# Reading a nanobody interface on elongation factor Tu

A histidine, whose ring can both pack and hydrogen-bond, lies among aliphatic and charged side chains on the strands of our target, elongation factor Tu from Burkholderiales. The sequence used may represent a single domain.

Target: MNRSADAEVLLHLVATEMGGKNRPVKSGYRPVYAIREDYWTSTNHDFLDVVEFAPGQIGRAHVWFLSPEVYPKSLWVGREMSVAEGNRVVGKAVVVKVLNPLLVAEKN

Starting nanobody: EVQLQASGGGLVQAGGSLRLSCAASRSLSDFQIMGWYRQAPGKQRELVASIYRSGFTLYPDSVKGRFAISRDNAENTVYLQMNSLKPEDTAVYYCNTVDTDGQQFWGQGTQVTVSS

Computed backbone of the complex, before any changes:
């Protein structure tokens, strides 16, 4: 099933994914985001500017969160979320646009 | 519309230190991400350090523990303190800022050369 993206983010990757070195990733990349202090959720990415997203790059992506209904009203423009592969933080994402109304924070 | 002026490069012996400065033409509060990149001849530009509006910092493993990014909001300046320098740190260093819309701005580079 093909649903609309939840958010557009500015993604910044620094560290390598599991099993590899500083290798690029493609759309379909599924790291976890710290959507709450103690809650990491799976995500999926469609990269807007590049076919391959290399470590050290900053670029835009559309993001789908696994279970938006579990963390409603969690996103606002400028929100920073850590990005991890397993237990290792590999980068940061900053919300540029909230596309799923369920996720829009009230103070925006 | 955004001007970034990097300075502080030079020649230093291995094990030495340098501090780079990047003066911005606008308030640093206008930027979501501020950072330093470097590029050695024949290599791709790579991230060296980032500082986010929140104060969160991010470093690749190659410089973690040796380099420190900081900022002075009153002076609209971002700094990179580089300690325990190695010949492999030799590169042109560029400062970079990213605004809340995702637009990037780049400064001119400053050369850092680390001799053995």
């Amino acid at each position: 099933m093909n649903r609309s993206a939840d958010a557009e983010v500015l993604l910044h990757l620094v560290a390598t994914e599991m099993g590899g070195k500083n290798r690029p990733v493609k759309s379909g990349y599924r790291p976890v985001y710290a959507i709450r202090e103690d809650y990491w959720t799976s995500t999926n990415h469609d990269f807007l500017d590049v076919v391959e997203f290399a470590p050290g790059q900053i670029g835009r992506a559309h993001v789908w969160f696994l279970s938006p209904e579990v963390y409603p009203k969690s996103l606002w423009v400028g929100r920073e979320m850590s990005v991890a592969e397993g237990n290792r933080v590999v980068g940061k994402a900053v919300v540029v646009k909230v596309l799923n109304p369920l996720l829009v924070a009230e103070k925006n | 519309e955004v001007q970034l002026q990097a300075s502080g490069g030079g020649l230093v012996q291995a094990g030495g230190s340098l501090r780079l400065s990047c003066a911005a033409s606008r308030s640093l509060s206008d930027f979501q991400i501020m950072g330093w990149y470097r590029q050695a001849p024949g290599k791709q530009r790579e991230l060296v350090a980032s500082i986010y509006r929140s104060g969160f910092t991010l470093y690749p493993d190659s410089v973690k523990g040796r380099f420190a990014i900081s900022r002075d909001n009153a002076e609209n300046t971002v700094y990179l303190q580089m300690n325990s320098l190695k010949p492999e740190d030799t590169a042109v260093y560029y400062c970079n800022t990213v605004d809340t819309d995702g637009q990037q701005f780049w400064g001119q580079g400053t050369q850092v050369t680390v001799s053995s």

All structures and binding effects here are a prediction model's plausible estimates, and none is measured. Numbering runs sequentially along each chain, without an antibody scheme.

Initially, binder Tyr52 in CDR2 hydrogen-bonds to that histidine, target His12, and binder Ser54 to target Glu80. Each trial changes the template, the best binder so far, and only a variant predicted to bind better replaces it.

## Trial 1: Tyr59Glu and Gln104His

Binder Tyr59 in CDR2 grazes target Val14, and Gln104 in CDR3 grazes target Ile58. If I introduce Tyr59Glu and Gln104His, does predicted binding go down?

Result: No, it goes up, and both changes enter the template. His104 packs against target Ile58 and hydrogen-bonds to its backbone, while Glu59 brushes target Met18. The closer hold on Ile58 may explain the gain, but neither change is tested alone.

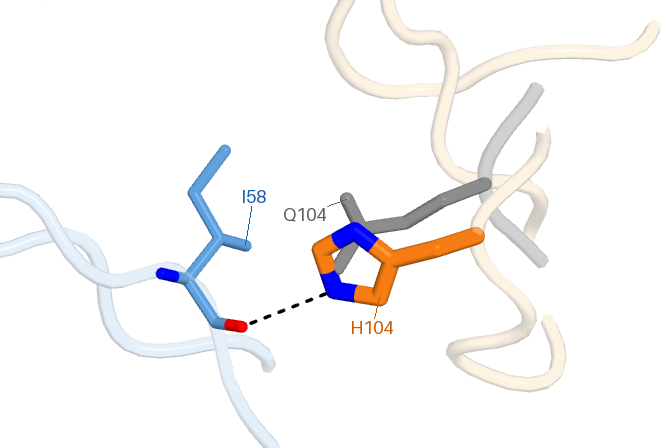
Gln104His beside target Ile58, with the old side chain gray, the new one orange and the target blue. In every panel, a dashed line is a polar contact in that particular model; the description keeps to bonds found in a majority of the models.

## Trial 2: Leu58Asp

Binder Leu58 in CDR2 lightly touches target His12 and Val14. Would the Leu58Asp variant be expected to bind less well than the template?

Result: Yes, far less well, with no reliable binding position. Even light contact may shield this position from water, making a carboxylate costly.

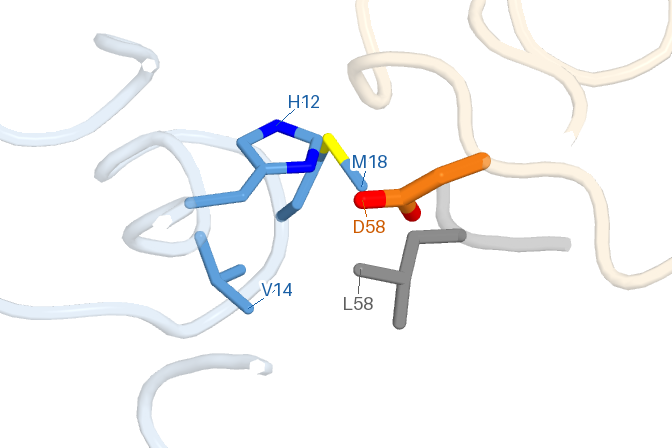
Leu58Asp with target His12, Val14 and Met18.

## Trial 3: Asn96Phe and His104Val

In CDR3, Asn96 has no consistent target contact, while His104 holds target Ile58. Is predicted binding gained or reduced with Asn96Phe and His104Val?

Result: Greatly reduced, and the complex becomes uncertain. Valine cannot make a side-chain hydrogen bond, and phenylalanine might crowd the binder's own structure. Either could be responsible.

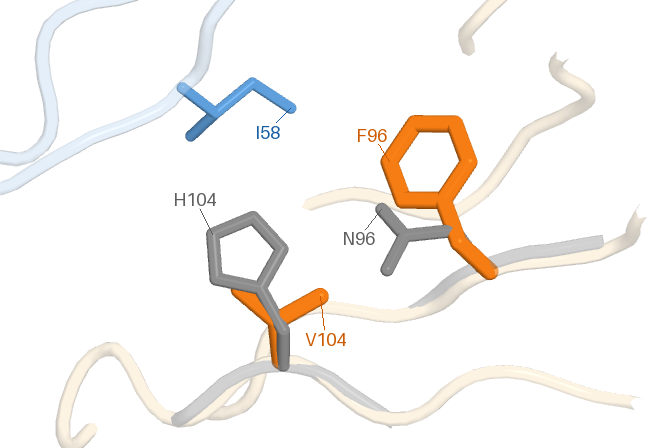
His104Val and Asn96Phe on the template's pose, with target Ile58.

## Trial 4: Gln32Glu and Tyr52Arg

Gln32 in CDR1 rests against target Leu10 and Val94. Binder Tyr52 bonds to target His12 and lies against Glu80, Lys92 and Val94. If I introduce Gln32Glu and Tyr52Arg, does modelled binding fall?

Result: Yes, it drops sharply, leaving no dependable pose. Losing the aromatic ring, adding charge beside hydrophobic residues, or both could account for it.

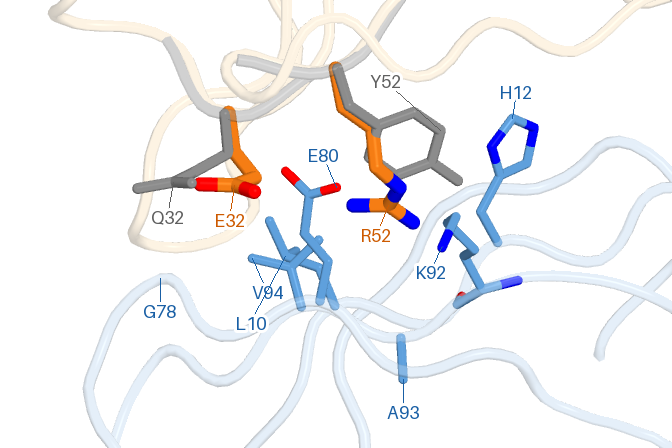
Tyr52Arg and Gln32Glu on the template's pose, near target Leu10, His12, Glu80, Lys92 and Val94.

## Trial 5: Thr100Met and His104Thr

Thr100 in CDR3 just reaches target Val96, and binder His104 engages target Ile58. Would the variant with Thr100Met and His104Thr be predicted to bind less well?

Result: Yes, much less well, and its placement is unresolved. Methionine may be too long for its position, and threonine too short to replace histidine's contacts.

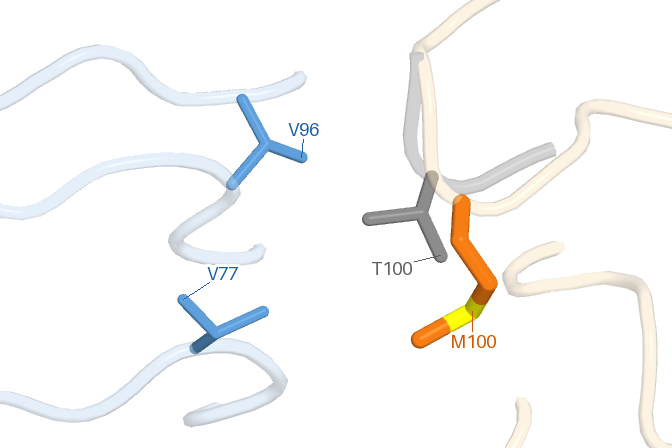
Thr100Met on the template's pose, beside target Val77 and Val96.

## Trial 6: Ile33Leu and Ser54Asn

Ile33 in CDR1 packs against target Ile58 and Val94. Binder Ser54 hydrogen-bonds to target Glu80, partly through backbone. Is computed binding gained or reduced with Ile33Leu and Ser54Asn?

Result: Greatly reduced, with no trustworthy arrangement. Both changes preserve general chemical character, suggesting that exact shape matters in at least one position.

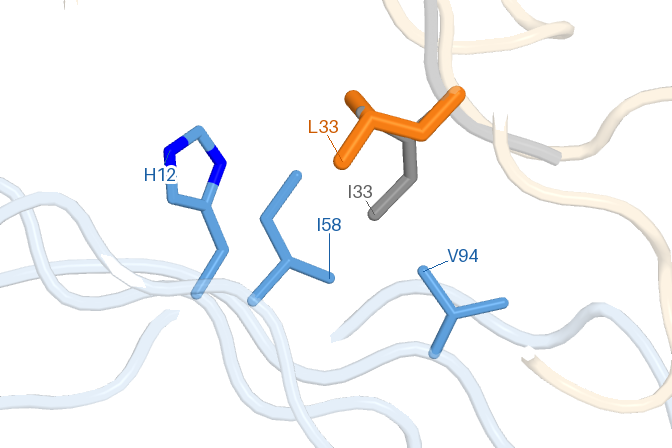
Ile33Leu on the template's pose, with target His12, Ile58 and Val94.

## Trial 7: Tyr52Asp and Thr100Asn

Binder Tyr52 spans target His12, Glu80, Lys92 and Val94, while binder Thr100 skims target Val96. If I introduce Tyr52Asp and Thr100Asn, does predicted binding go down?

Result: Yes, steeply, and no clear interface emerges. Aspartate lacks the ring's packing surface and may repel target Glu80, though Asn100 could also contribute.

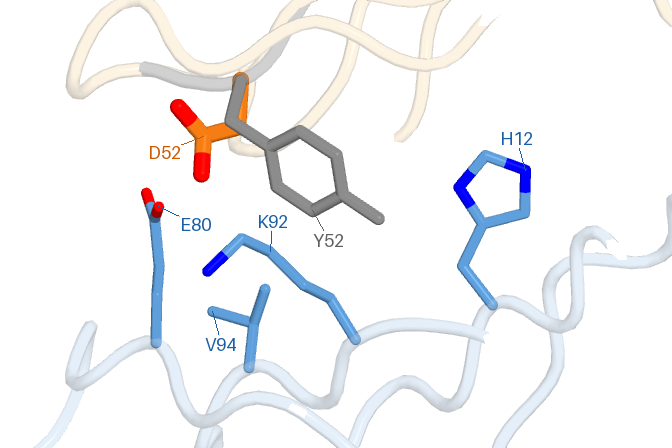
Tyr52Asp on the template's pose, among target His12, Glu80, Lys92 and Val94.

## Trial 8: Thr100Ser

Binder Thr100 makes only glancing contact with target Val96. Would the Thr100Ser variant be expected to bind less well than the template?

Result: No, it is predicted to bind far better, and Ser100 joins the template. Serine packs against target Val96. Removing threonine's methyl group probably lets the loop settle closer while keeping a hydroxyl.

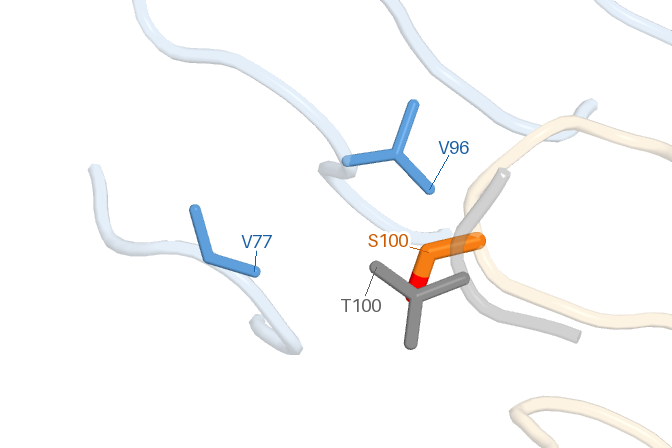
Thr100Ser beside target Val77 and Val96.

## Trial 9: Leu58Arg and Ser100Thr

Binder Leu58 brushes target His12, Val14 and Met18, and binder Ser100 sits against target Val96. Is predicted binding gained or reduced with Leu58Arg and Ser100Thr?

Result: Greatly reduced, without a credible pose. Restoring threonine undoes the previous gain and could suffice, so arginine's own effect remains unknown.

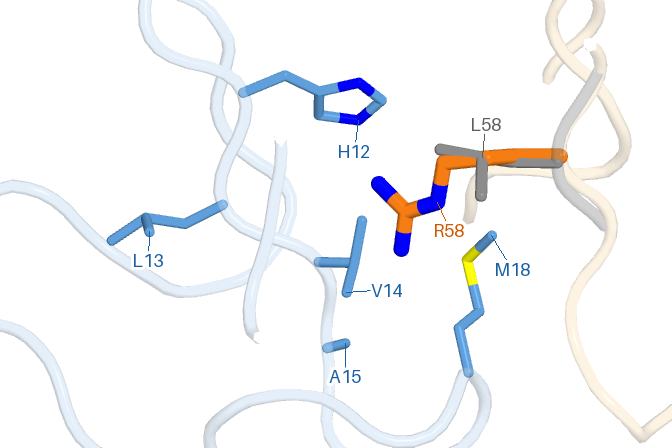
Leu58Arg on the template's pose, near target His12, Val14 and Met18.

## Trial 10: Arg53Asn and His104Tyr

Arg53 in CDR2 grazes target Glu80, while binder His104 packs and hydrogen-bonds at target Ile58. If I introduce Arg53Asn and His104Tyr, does modelled binding go down?

Result: Yes, it drops. Yet Asn53 still grazes Glu80, and Tyr104 keeps both kinds of interaction with Ile58. The contacts do not explain this loss.

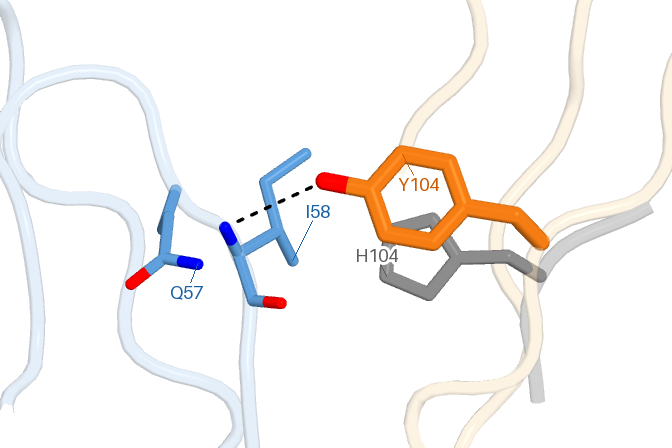
His104Tyr beside target Gln57 and Ile58.

## Trial 11: Leu58Ala and His104Gln

Binder Leu58 skims target His12, Val14 and Met18, and binder His104 holds target Ile58. Would the variant with Leu58Ala and His104Gln be predicted to bind less well?

Result: Yes, far less well. Ala58 makes no lasting contact, and Gln104 keeps the hydrogen bond but loses the packing. Binder framework residue Leu47 now meets target His12, apparently too little compensation for the lost surface.

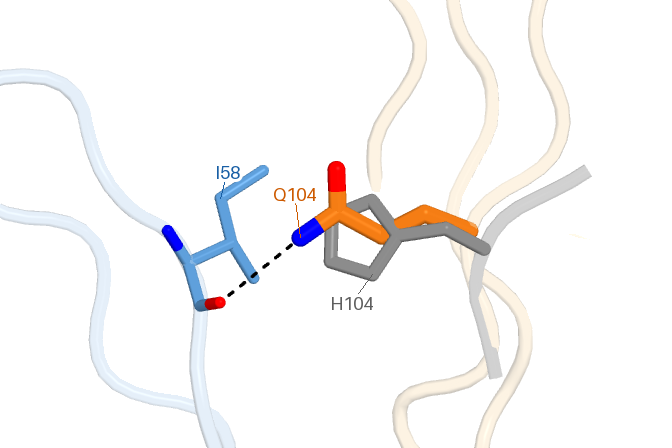
His104Gln beside target Ile58.

## Trial 12: Ser100Tyr

Binder Ser100 nestles against target Val96. Is computed binding gained or reduced with Ser100Tyr?

Result: Greatly reduced, and the binder cannot be placed reliably. Together with serine's advantage over threonine, this suggests room for only a small side chain.

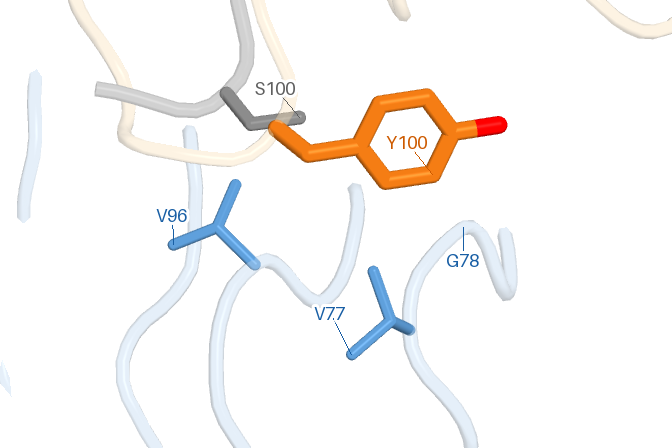
Ser100Tyr with target Val77, Gly78 and Val96.

## Trial 13: Gly102Gln

Gly102 in CDR3 lightly contacts target Leu10 and Arg60. If I introduce Gly102Gln, does predicted binding fall?

Result: Yes, sharply, with no convincing pose. The loop may need backbone angles that favor glycine, or may lack space for a side chain.

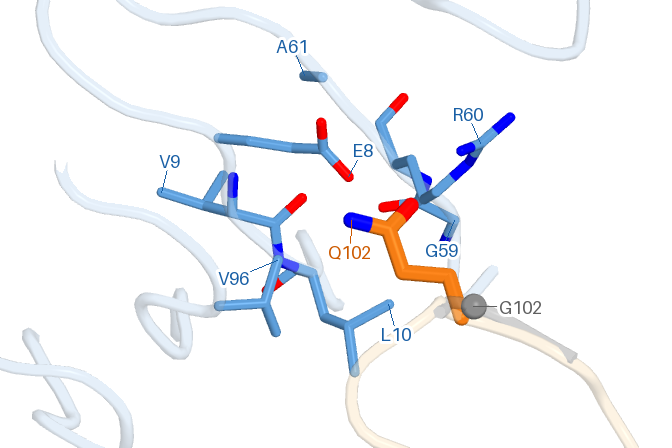
Gly102Gln on the template's pose, near target Glu8, Leu10 and Arg60.

## Trial 14: Val98Glu and Gly102Asp

Val98 in CDR3 packs against target Leu10 and Ile58, while binder Gly102 skirts target Leu10 and Arg60. Would the variant with Val98Glu and Gly102Asp be expected to bind less well?

Result: Yes, much less well, and its interface is undetermined. Burying glutamate or losing glycine probably outweighs any attraction to target Arg60.

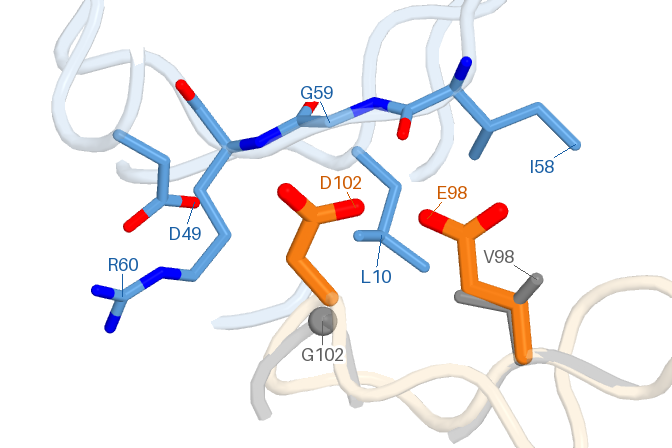
Val98Glu and Gly102Asp on the template's pose, near target Leu10, Asp49, Ile58 and Arg60.

## Trial 15: Ser50Gly

Ser50 in CDR2 only just touches target His12. Is predicted binding gained or reduced with Ser50Gly?

Result: Greatly reduced. Gly50 loses that touch, although binder Ile33 gains packing with target Leu10, and binder Leu58 with target His12. Contacts alone do not explain so large a loss; serine may help hold CDR2 in shape.

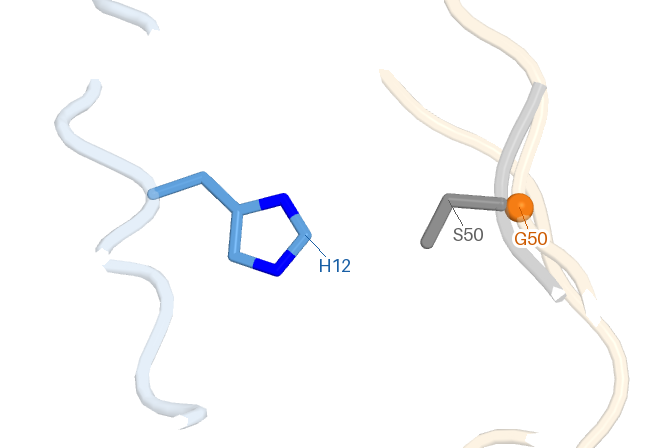
Ser50Gly beside target His12.

## Trial 16: Ser50Asn and Leu58Phe

Binder Ser50 and Leu58 both graze target His12, with Leu58 also reaching target Val14 and Met18. If I introduce Ser50Asn and Leu58Phe, does modelled binding go down?

Result: Yes, it drops steeply. Asn50 brushes target His12 and Ile58, and Phe58 packs against target Val14. These contacts reveal no clear cause, though the added bulk might disturb the surrounding fit.

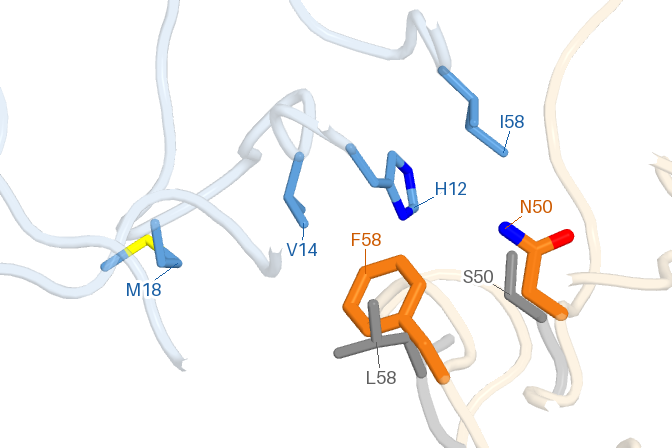
Leu58Phe and Ser50Asn with target His12, Val14, Met18 and Ile58.

## Trial 17: Met34Pro and Arg53Leu

Met34 in CDR1 has no persistent target contact, and binder Arg53 grazes target Glu80. Would the variant with Met34Pro and Arg53Leu be predicted to bind less well?

Result: No, it is predicted to bind better, and both changes are kept. Leu53 makes a backbone hydrogen bond with target Glu80, while Pro34 stays off the interface. Binder Ile33 gains packing with target His12, and binder Gln32 loses its packing with target Val94. This suggests a shift in the loops, which either change could cause.

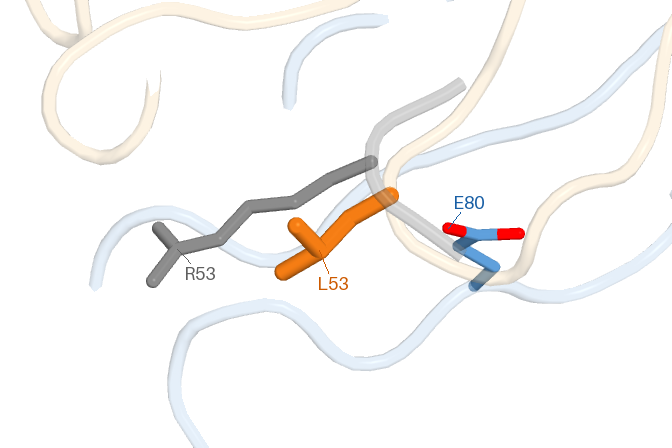
Arg53Leu beside target Glu80.

## What this target wants from a binder

The best design carries Met34Pro, Arg53Leu, Tyr59Glu, Thr100Ser and Gln104His. It has a confidently modelled interface and is predicted to bind far better than the start.

Final nanobody: EVQLQASGGGLVQAGGSLRLSCAASRSLSDFQIPGWYRQAPGKQRELVASIYLSGFTLEPDSVKGRFAISRDNAENTVYLQMNSLKPEDTAVYYCNTVDSDGQHFWGQGTQVTVSS

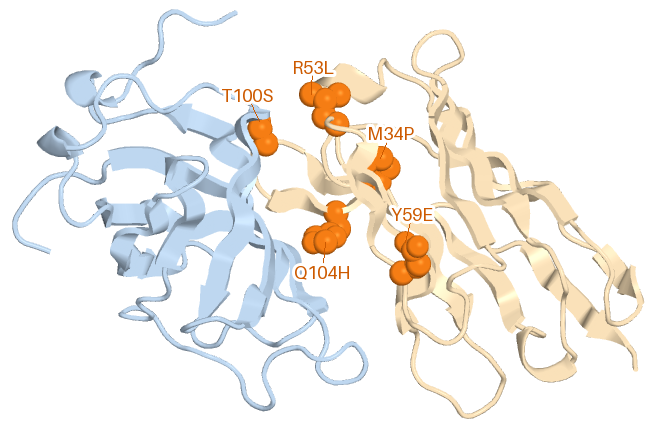
The final complex, with the target pale blue, the binder pale orange and side chains that differ from the start as orange spheres.

The predictions favor hydrophobic cover for the target's strands, with binder Ile33 against target His12, Ile58 and Val94, and binder Val98 against target Leu10 and Ile58. In CDR2, they favor aromatic Tyr52 bonding to target His12, with Leu53 and small, polar Ser54 holding target Glu80 through hydrogen bonds that involve backbone. Binder Phe56 covers target Lys92, while nonpolar binder Leu47, Leu58 and Pro60 gather around target Met18.

In CDR3, Asp101 makes a backbone hydrogen bond with target Arg60, and His104 bonds to the backbone of target Ile58. The preference for His104, like those at binder positions 33, 52, 53, 54 and 98, rests on paired changes.

Single changes give the firmest guidance: the predictions favor serine at binder positions 50 and 100, glycine at 102, and leucine over aspartate at 58. They argue against enlarging positions 100 or 102, removing the side chain at 50 and, more tentatively, replacing the ring at 52 or placing charge against the target's hydrophobic patches.